# Editing a minibinder against a Streptomyces CAP domain protein

The target is a CAP domain-containing protein from Streptomyces.

Target sequence: GTPAKPGKPKPKPKPKPKPDKPKATPSRTASPSASPSRTPQPPAPAPSSPADTVAREAAVEAEVLKLVNDERAKSGLGALAANSALTGLAEAFSDDMAARGFFAHTDPDGRSPWDRAAKAGITGLGAENIGRGQADAAAVLAAWMDSPENRANILNPGFTTVGAGVHLGPGGPWWTLEFGS

Starting binder: MEENFTKEELEKIRKELMKRSMKEFKDGVREVLGGISDSEIKEVYEKQGMKKFFREFEKEFEKELEREAKEKQ

This is the structural model for those sequences.
Amino acid sequence: GTPAKPGKPKPKPKPKPKPDKPKATPSRTASPSASPSRTPQPPAPAPSSPADTVAREAAVEAEVLKLVNDERAKSGLGALAANSALTGLAEAFSDDMAARGFFAHTDPDGRSPWDRAAKAGITGLGAENIGRGQADAAAVLAAWMDSPENRANILNPGFTTVGAGVHLGPGGPWWTLEFGS
Amino acid sequence: MEENFTKEELEKIRKELMKRSMKEFKDGVREVLGGISDSEIKEVYEKQGMKKFFREFEKEFEKELEREAKEKQ
């Protein structure tokens, strides 16, 4: 910008530019779509090996990303690119919520999504959506689109990458999206 | 648990378990990801699934050793 006028002290502002659009927010207070009774109970898992479960999780994660990009296309936005690092972060978080029995953006160790991203060597994390109990990719996407903060993350024009992670198992499924730029 | 087995026994148990588990994983991937047409998404999730498979395999190997130890009785 223009150079400061001579002799004027720089204000000590904390000018937080207010985002004018819906928050693609690193908000630590999650407004996750917790889906208690509107979602059907989790499907009974077939007796299956862990190998089969891993394959099913990968397929459902891929479908979530497809549905996210379908919603973005309806709004005239570019598709988000699937990102391996964000996928690993999302998978690990869904696994952790299941393993430790919590449902929140801040984990029991007090770590925010950005703390977890930093520990994983990930830069550029912009937002996180979480869900629990929705039976399939369409159900969790619908729940997120019904939540203003989660919808804003899905429709944020500033994001370019995304990863999805799901944990199938008792008490779940647990769902996580990690958005990046 | 590994202390109950010779090196040769451990290798045999691991090889047989890996063969079964890998077949199940590959069959599952073919069935479920084969229907995904977006190649970038498919590639990312095939790679992540394989990483996850090997991680889970180590847990399955420990369980298999427990089961095999019972059968030695």

All structures and outcomes here are computed predictions, and real binding may differ.

## Glu40→Ala

Glu40, in the binder's second helix, only grazes target Ala82. If it became alanine, would binding suffer?

Yes, predicted binding suffers badly, and the variant has no reliable placement on the target. So faint a contact does not explain the loss. The starting design remains the reference.

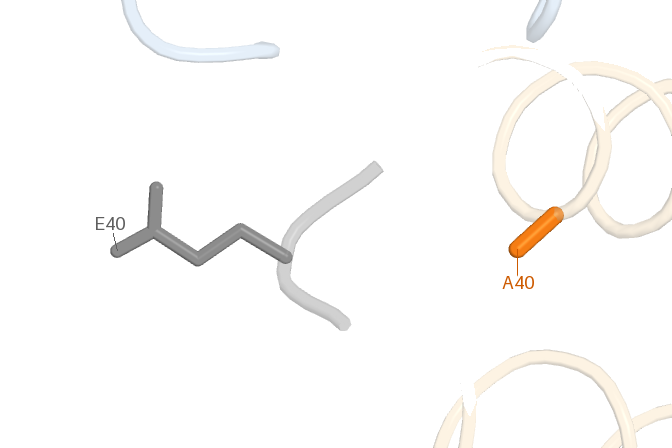
Glu40→Ala laid onto the earlier pose, with the old side chain gray and the new one orange; target residues, blue in these close-ups, are too distant to be drawn here. Throughout, dashed lines are the polar contacts of just the one model drawn; some don't hold up in repeat predictions, and the text doesn't count them.

## Tyr45→Phe

Binder Tyr45, also in the second helix, lies against target Ala58, Glu61, Ala62, Leu65, Thr87 and Ala164, hydrogen bonding to Thr87 and the Ala164 backbone. True or false: Tyr45→Phe strengthens binding.

True, predicted binding improves greatly. The binder shifts, and Phe45 settles on target Ala55, Ala58 and Ala59. Binder Val32 now reaches target Arg56, and binder Asp38 forms a salt bridge with target Lys66, while binder Val44, Gln48 and Phe53 lose their earlier partners.

Removing the hydroxyl gives up hydrogen bonds, but probably frees the ring to rest on a nonpolar patch of alanines. This variant becomes the reference.

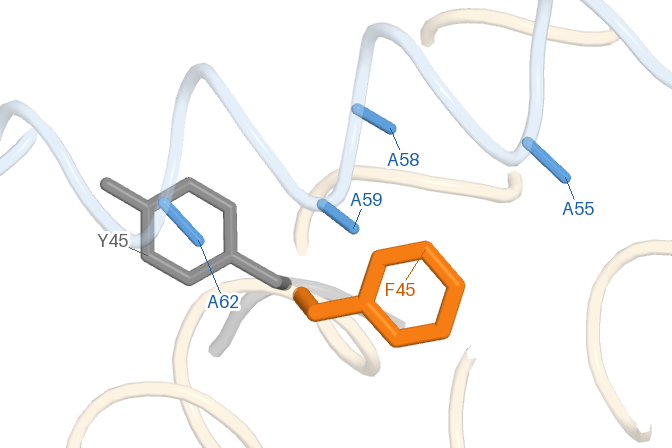
Tyr45→Phe, with the old binder laid onto the new pose, beside target Ala55, Ala58, Ala59 and Ala62.

## Phe25→Leu + Lys51→Tyr

Phe25, in the binder's first helix, covers target Val54 and Ala55. Lys51, in its second, brushes target Ser84. Does this pair of edits help, hurt or make no difference?

It hurts the prediction severely, leaving no trustworthy pose. Leucine may cover the nonpolar patch less well than a broad ring, but the tyrosine could also be responsible. Neither edit is kept.

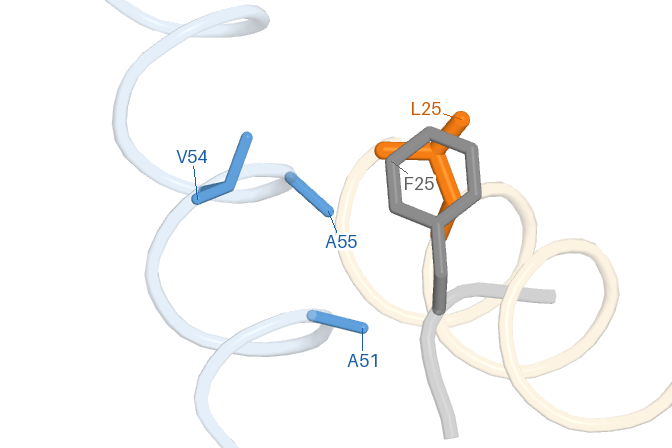
Phe25→Leu beside target Ala51, Val54 and Ala55.

## Glu60→Leu

Binder Glu60, farther along the second helix, rests against target Pro50. If we make it leucine, do we lose affinity?

No, predicted affinity holds about level. Leu60 touches the same proline, which suggests that this contact needs side-chain carbons more than a charge. With no clear gain, the reference keeps Glu60.

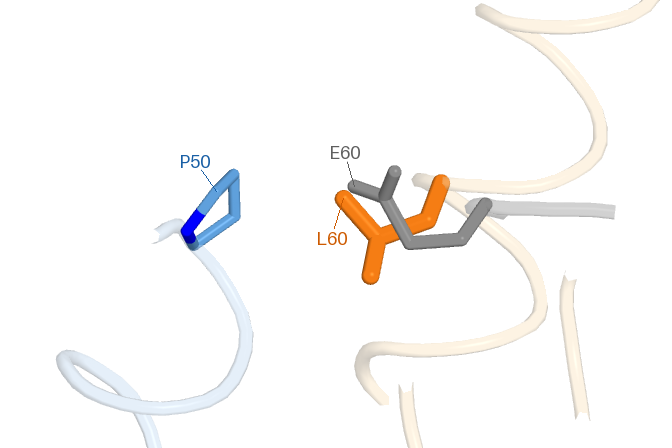
Glu60→Leu beside target Pro50.

## Glu24→Asp + Lys51→His

In the reference, Glu24 of the binder's first helix leans on target Ser49, and binder Lys51 skims target Ser84. If both edits were made, would binding suffer?

No, it is expected to improve. Asp24 hydrogen bonds to Ser49, while His51 still hardly touches Ser84. The pose shifts again, bringing binder Val29 onto target Ala55 and binder Leu33 onto target Ala59 and Glu63. Binder Asp38 and Glu40 let go of target Lys66.

The shorter acid may position its carboxylate better for the serine, though the two edits cannot be judged separately. Both enter the reference.

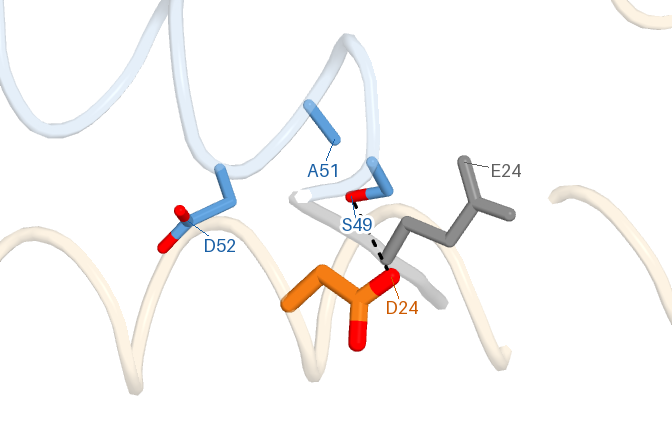
Glu24→Asp beside target Ser49, Ala51 and Asp52.

## Phe25→Leu + Leu33→Val

Binder Phe25 now spans target Val54, Ala55 and Ala58. Leu33, in the loop after the binder's first helix, meets target Ala59 and Glu63. True or false: these edits strengthen binding.

False; the modelled binding is far weaker, and no convincing pose emerges. Both edits shrink nonpolar side chains, which may leave them short of the target's small alanines. Leu25 has again appeared in a large loss, though never alone. The reference stands.

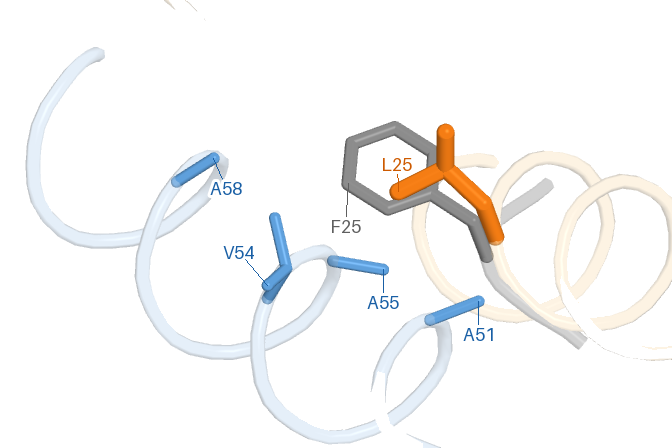
Phe25→Leu beside target Ala51, Val54, Ala55 and Ala58.

## Gly34→Pro + Gln48→Phe + His51→Lys

Gly34, in the binder's loop, has no lasting contact with the target. In its second helix, Gln48 lies on target Ala58, Glu61 and Ala62, and His51 grazes target Ser84. Is this combination helpful, harmful or neutral?

Helpful, according to the prediction. Phe48 keeps the glutamine's partners and extends to target Leu65 and Ala82. Pro34 makes no steady contact, Lys51 only brushes Ser84, and binder Arg55 loses a salt bridge with target Asp95.

A ring reaching more nonpolar surface is a plausible reason, but proline might also help by stiffening the loop, and no edit is isolated. All three are carried forward, restoring the original lysine at 51.

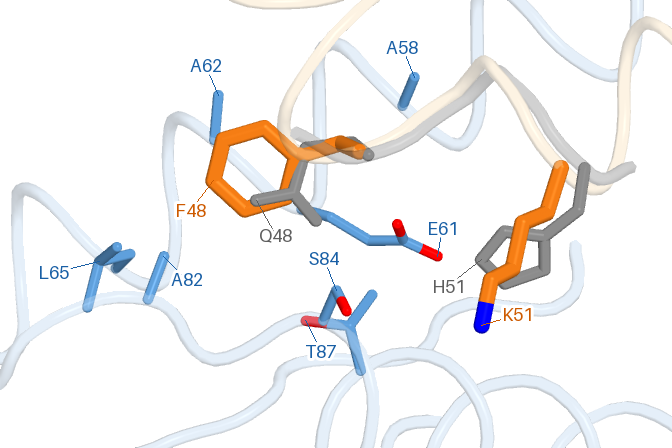
Gln48→Phe + His51→Lys, with target Ala58, Glu61, Ala62, Leu65, Ala82, Ser84 and Thr87.

## Asp24→Glu + Gly49→Glu

Binder Asp24 hydrogen bonds to target Ser49. Gly49, in the binder's second helix, lightly touches target Val54 and Ala58. If we make both glutamate, do we lose affinity?

Yes, predicted affinity falls steeply, and the binder finds no dependable position. Earlier references tolerated Glu24, so suspicion falls more on Glu49, which may force a long, charged side chain into a tight, nonpolar space. That remains an inference, and both edits are dropped.

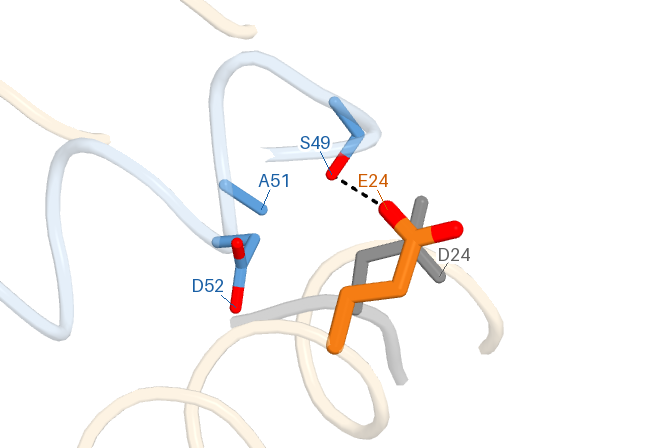
Asp24→Glu beside target Ser49, Ala51 and Asp52.

## Phe25→Met

The ring of binder Phe25 sits over target Val54, Ala55 and Ala58. If it alone were changed to methionine, would binding suffer?

Yes, the computed binding suffers greatly. Met25 retains only Ala55. Binder Asp24 gains packing against target Ser49, and the backbone of binder Gly28 hydrogen bonds to target Asp52, but these do not compensate.

This edit isolates position 25. Being nonpolar is apparently not enough here: a flat, rigid ring seems to cover the shallow surface better than a flexible chain, which also fits the leucine variants. Phe25 stays.

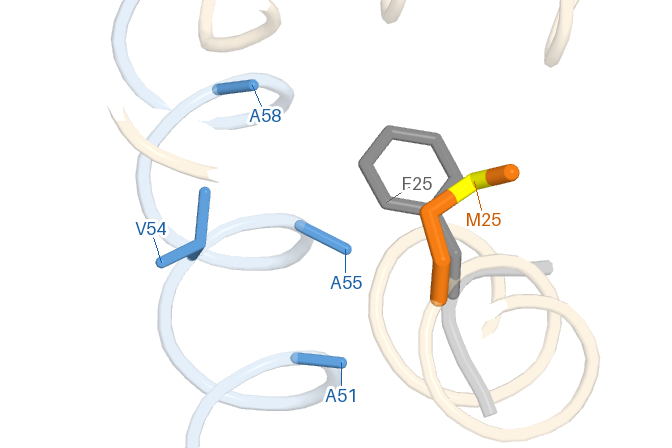
Phe25→Met beside target Ala51, Val54, Ala55 and Ala58.

## Val32→Pro + Val44→Ile + Phe48→His

Val32, at the end of the binder's first helix, contacts target Arg56, Ala59 and Val60. Binder Val44 touches target Ala58, and binder Phe48 reaches from Ala58 to Leu65 and Ala82. True or false: these edits together strengthen binding.

False; predicted binding is much weaker, with no credible pose. Proline lacks the backbone NH that a helix uses for hydrogen bonding and could distort this turn. Isoleucine adds bulk and histidine adds polarity, so the cause is uncertain. None is kept.

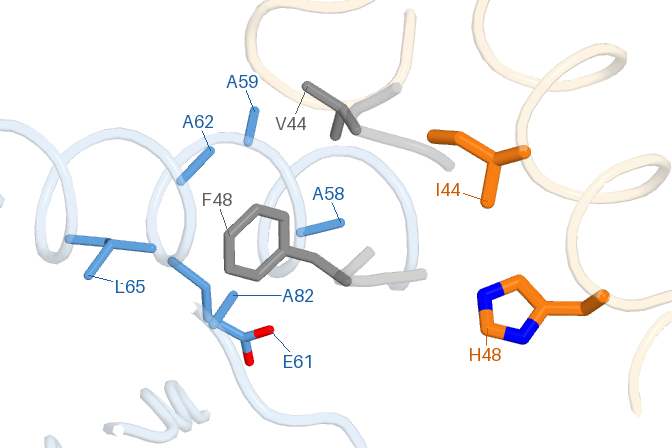
Phe48→His + Val44→Ile laid onto the earlier pose, with target Ala58, Ala59, Glu61, Ala62, Leu65 and Ala82.

## Phe25→Gln + Phe48→Tyr + Glu60→Ala

Binder Phe25 covers the target's patch around Ala55, binder Phe48 the one around Ala62, and binder Glu60 touches target Pro50. Do these edits help, hurt or leave things level?

They hurt heavily in the prediction, which cannot place the binder with confidence. Losing the ring at 25 could be enough, given the methionine result. The added hydroxyl at 48 and the shortened side chain at 60 may contribute. The reference is unchanged.

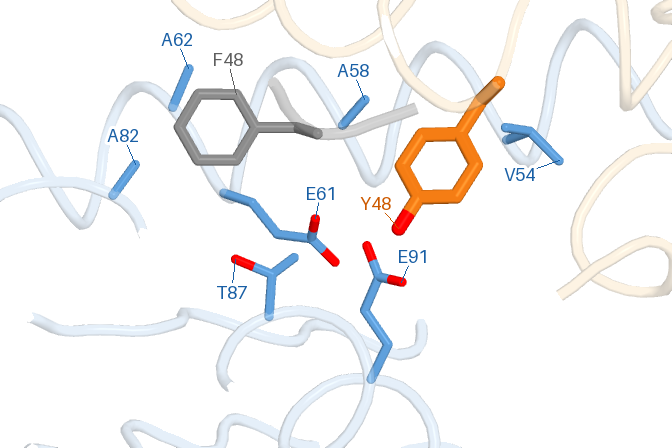
Phe48→Tyr laid onto the earlier pose, with target Val54, Ala58, Glu61, Ala62, Ala82, Thr87 and Glu91.

## Lys52→Glu + Phe53→Leu + Glu60→Asp

In the binder's second helix, Lys52 lies against target Val54 and Glu91 and forms salt bridges with target Glu57 and Asp95. Binder Phe53 touches target Ala51, and binder Glu60 meets target Pro50. If we make all three edits, do we lose affinity?

Yes, expected affinity drops sharply, and no reliable complex is predicted. Glu52 would put a negative charge among the target's acids, probably turning attraction into repulsion. The smaller residues at 53 and 60 may also cost packing, so the charge reversal cannot take sole blame. All are discarded.

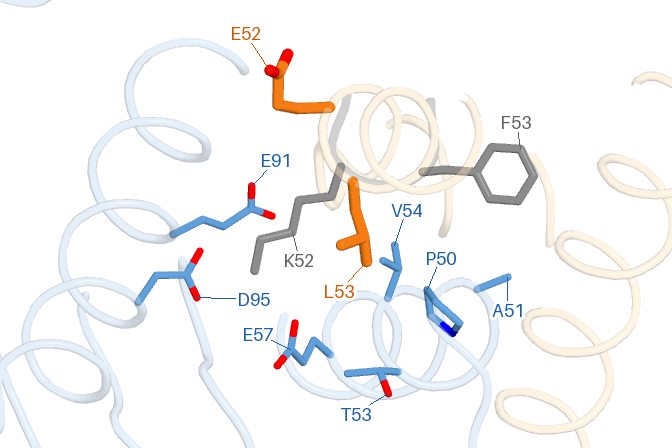
Lys52→Glu + Phe53→Leu laid onto the earlier pose, with target Pro50, Ala51, Thr53, Val54, Glu57, Glu91 and Asp95.

## Val32→Ala

Binder Val32 nestles against target Arg56, Ala59 and Val60. If it were trimmed to alanine, would binding suffer?

Yes, predicted binding weakens. Ala32 only just reaches Ala59, and neighboring binder Leu33 loses target Glu63. Alanine generally suits a helix better than valine does, so the likely cost is the packing that valine's branches supplied. Val32 is retained.

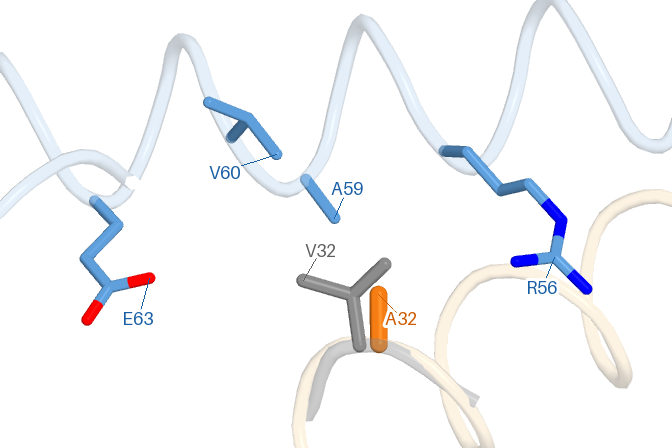
Val32→Ala beside target Arg56, Ala59, Val60 and Glu63.

## Glu31→Lys

Glu31, in the binder's first helix, lies against target Arg56 and forms a salt bridge with it. True or false: reversing its charge strengthens binding.

False; predicted binding is essentially unchanged. Lys31 pairs with target Asp52 instead. Because the target offers both charges within reach, one salt bridge seems to substitute for the other. The reference keeps Glu31.

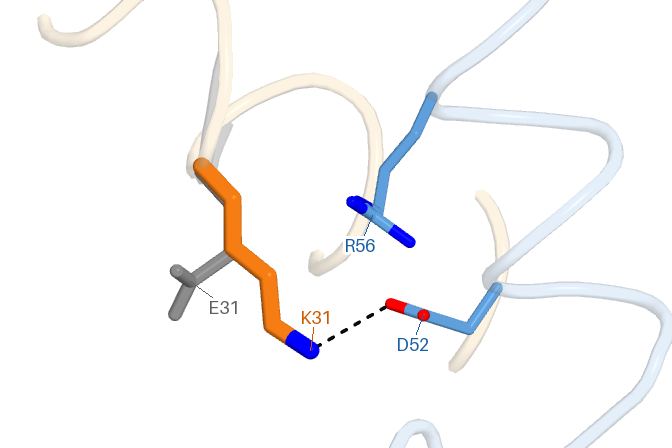
Glu31→Lys beside target Asp52 and Arg56.

## Val32→Ala + Phe48→His

Binder Val32 contacts target Arg56, Ala59 and Val60, while binder Phe48 contacts target Ala58, Glu61, Ala62, Leu65 and Ala82. How does this pair rate: helpful, harmful or neutral?

Harmful to predicted binding, broadly as Val32→Ala was alone. Ala32 again hardly touches Ala59, and binder Leu33 again loses target Glu63. His48 keeps all the phenylalanine's partners except Ala82.

Position 32 could therefore account for the loss, and histidine at 48 probably does not by itself explain the collapse of the variant containing Pro32 and Ile44. Neither edit is adopted.

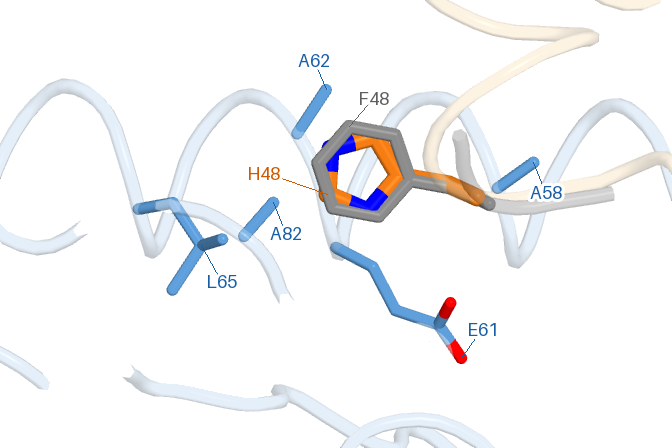
Phe48→His beside target Ala58, Glu61, Ala62, Leu65 and Ala82.

## The best design and what the target favors

The best design carries Glu24→Asp + Gly34→Pro + Tyr45→Phe + Gln48→Phe. It is predicted to bind far better than the starting design, through a confidently modelled interface.

Final binder: MEENFTKEELEKIRKELMKRSMKDFKDGVREVLPGISDSEIKEVFEKFGMKKFFREFEKEFEKELEREAKEKQ

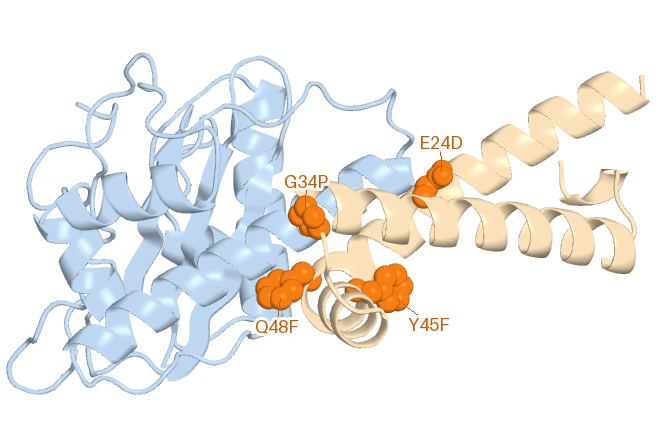
The whole final complex, with the target pale blue, the binder pale orange and the side chains that differ from the start as orange spheres.

The predictions favor nonpolar coverage of the target's alanine-rich helix, from Ala51 to Leu65. The clearest preferences are phenylalanine at binder position 25, over target Val54, Ala55 and Ala58, and valine at 32, against target Arg56, Ala59 and Val60. A ring at 48 extends the coverage to target Leu65, with binder Val29, Leu33, Val44 and Phe53 adding further packing. Phenylalanine was strongly favored over tyrosine at 45, although it is not among the final design's main contacts.

Around this core, the favored design has Asp24 hydrogen bonding to target Ser49 and a positive Lys52 facing target Glu57 and Asp95. Binder position 31 accepts either glutamate or lysine, and 60 either glutamate or leucine.

The predictions argue against giving up the ring at 25 or shrinking Val32. On less direct evidence, they also disfavor proline at 32, a large charged residue at 49 and an acid at 52. Even a faint contact does not make a position safe to edit, as Glu40→Ala shows in the starting design.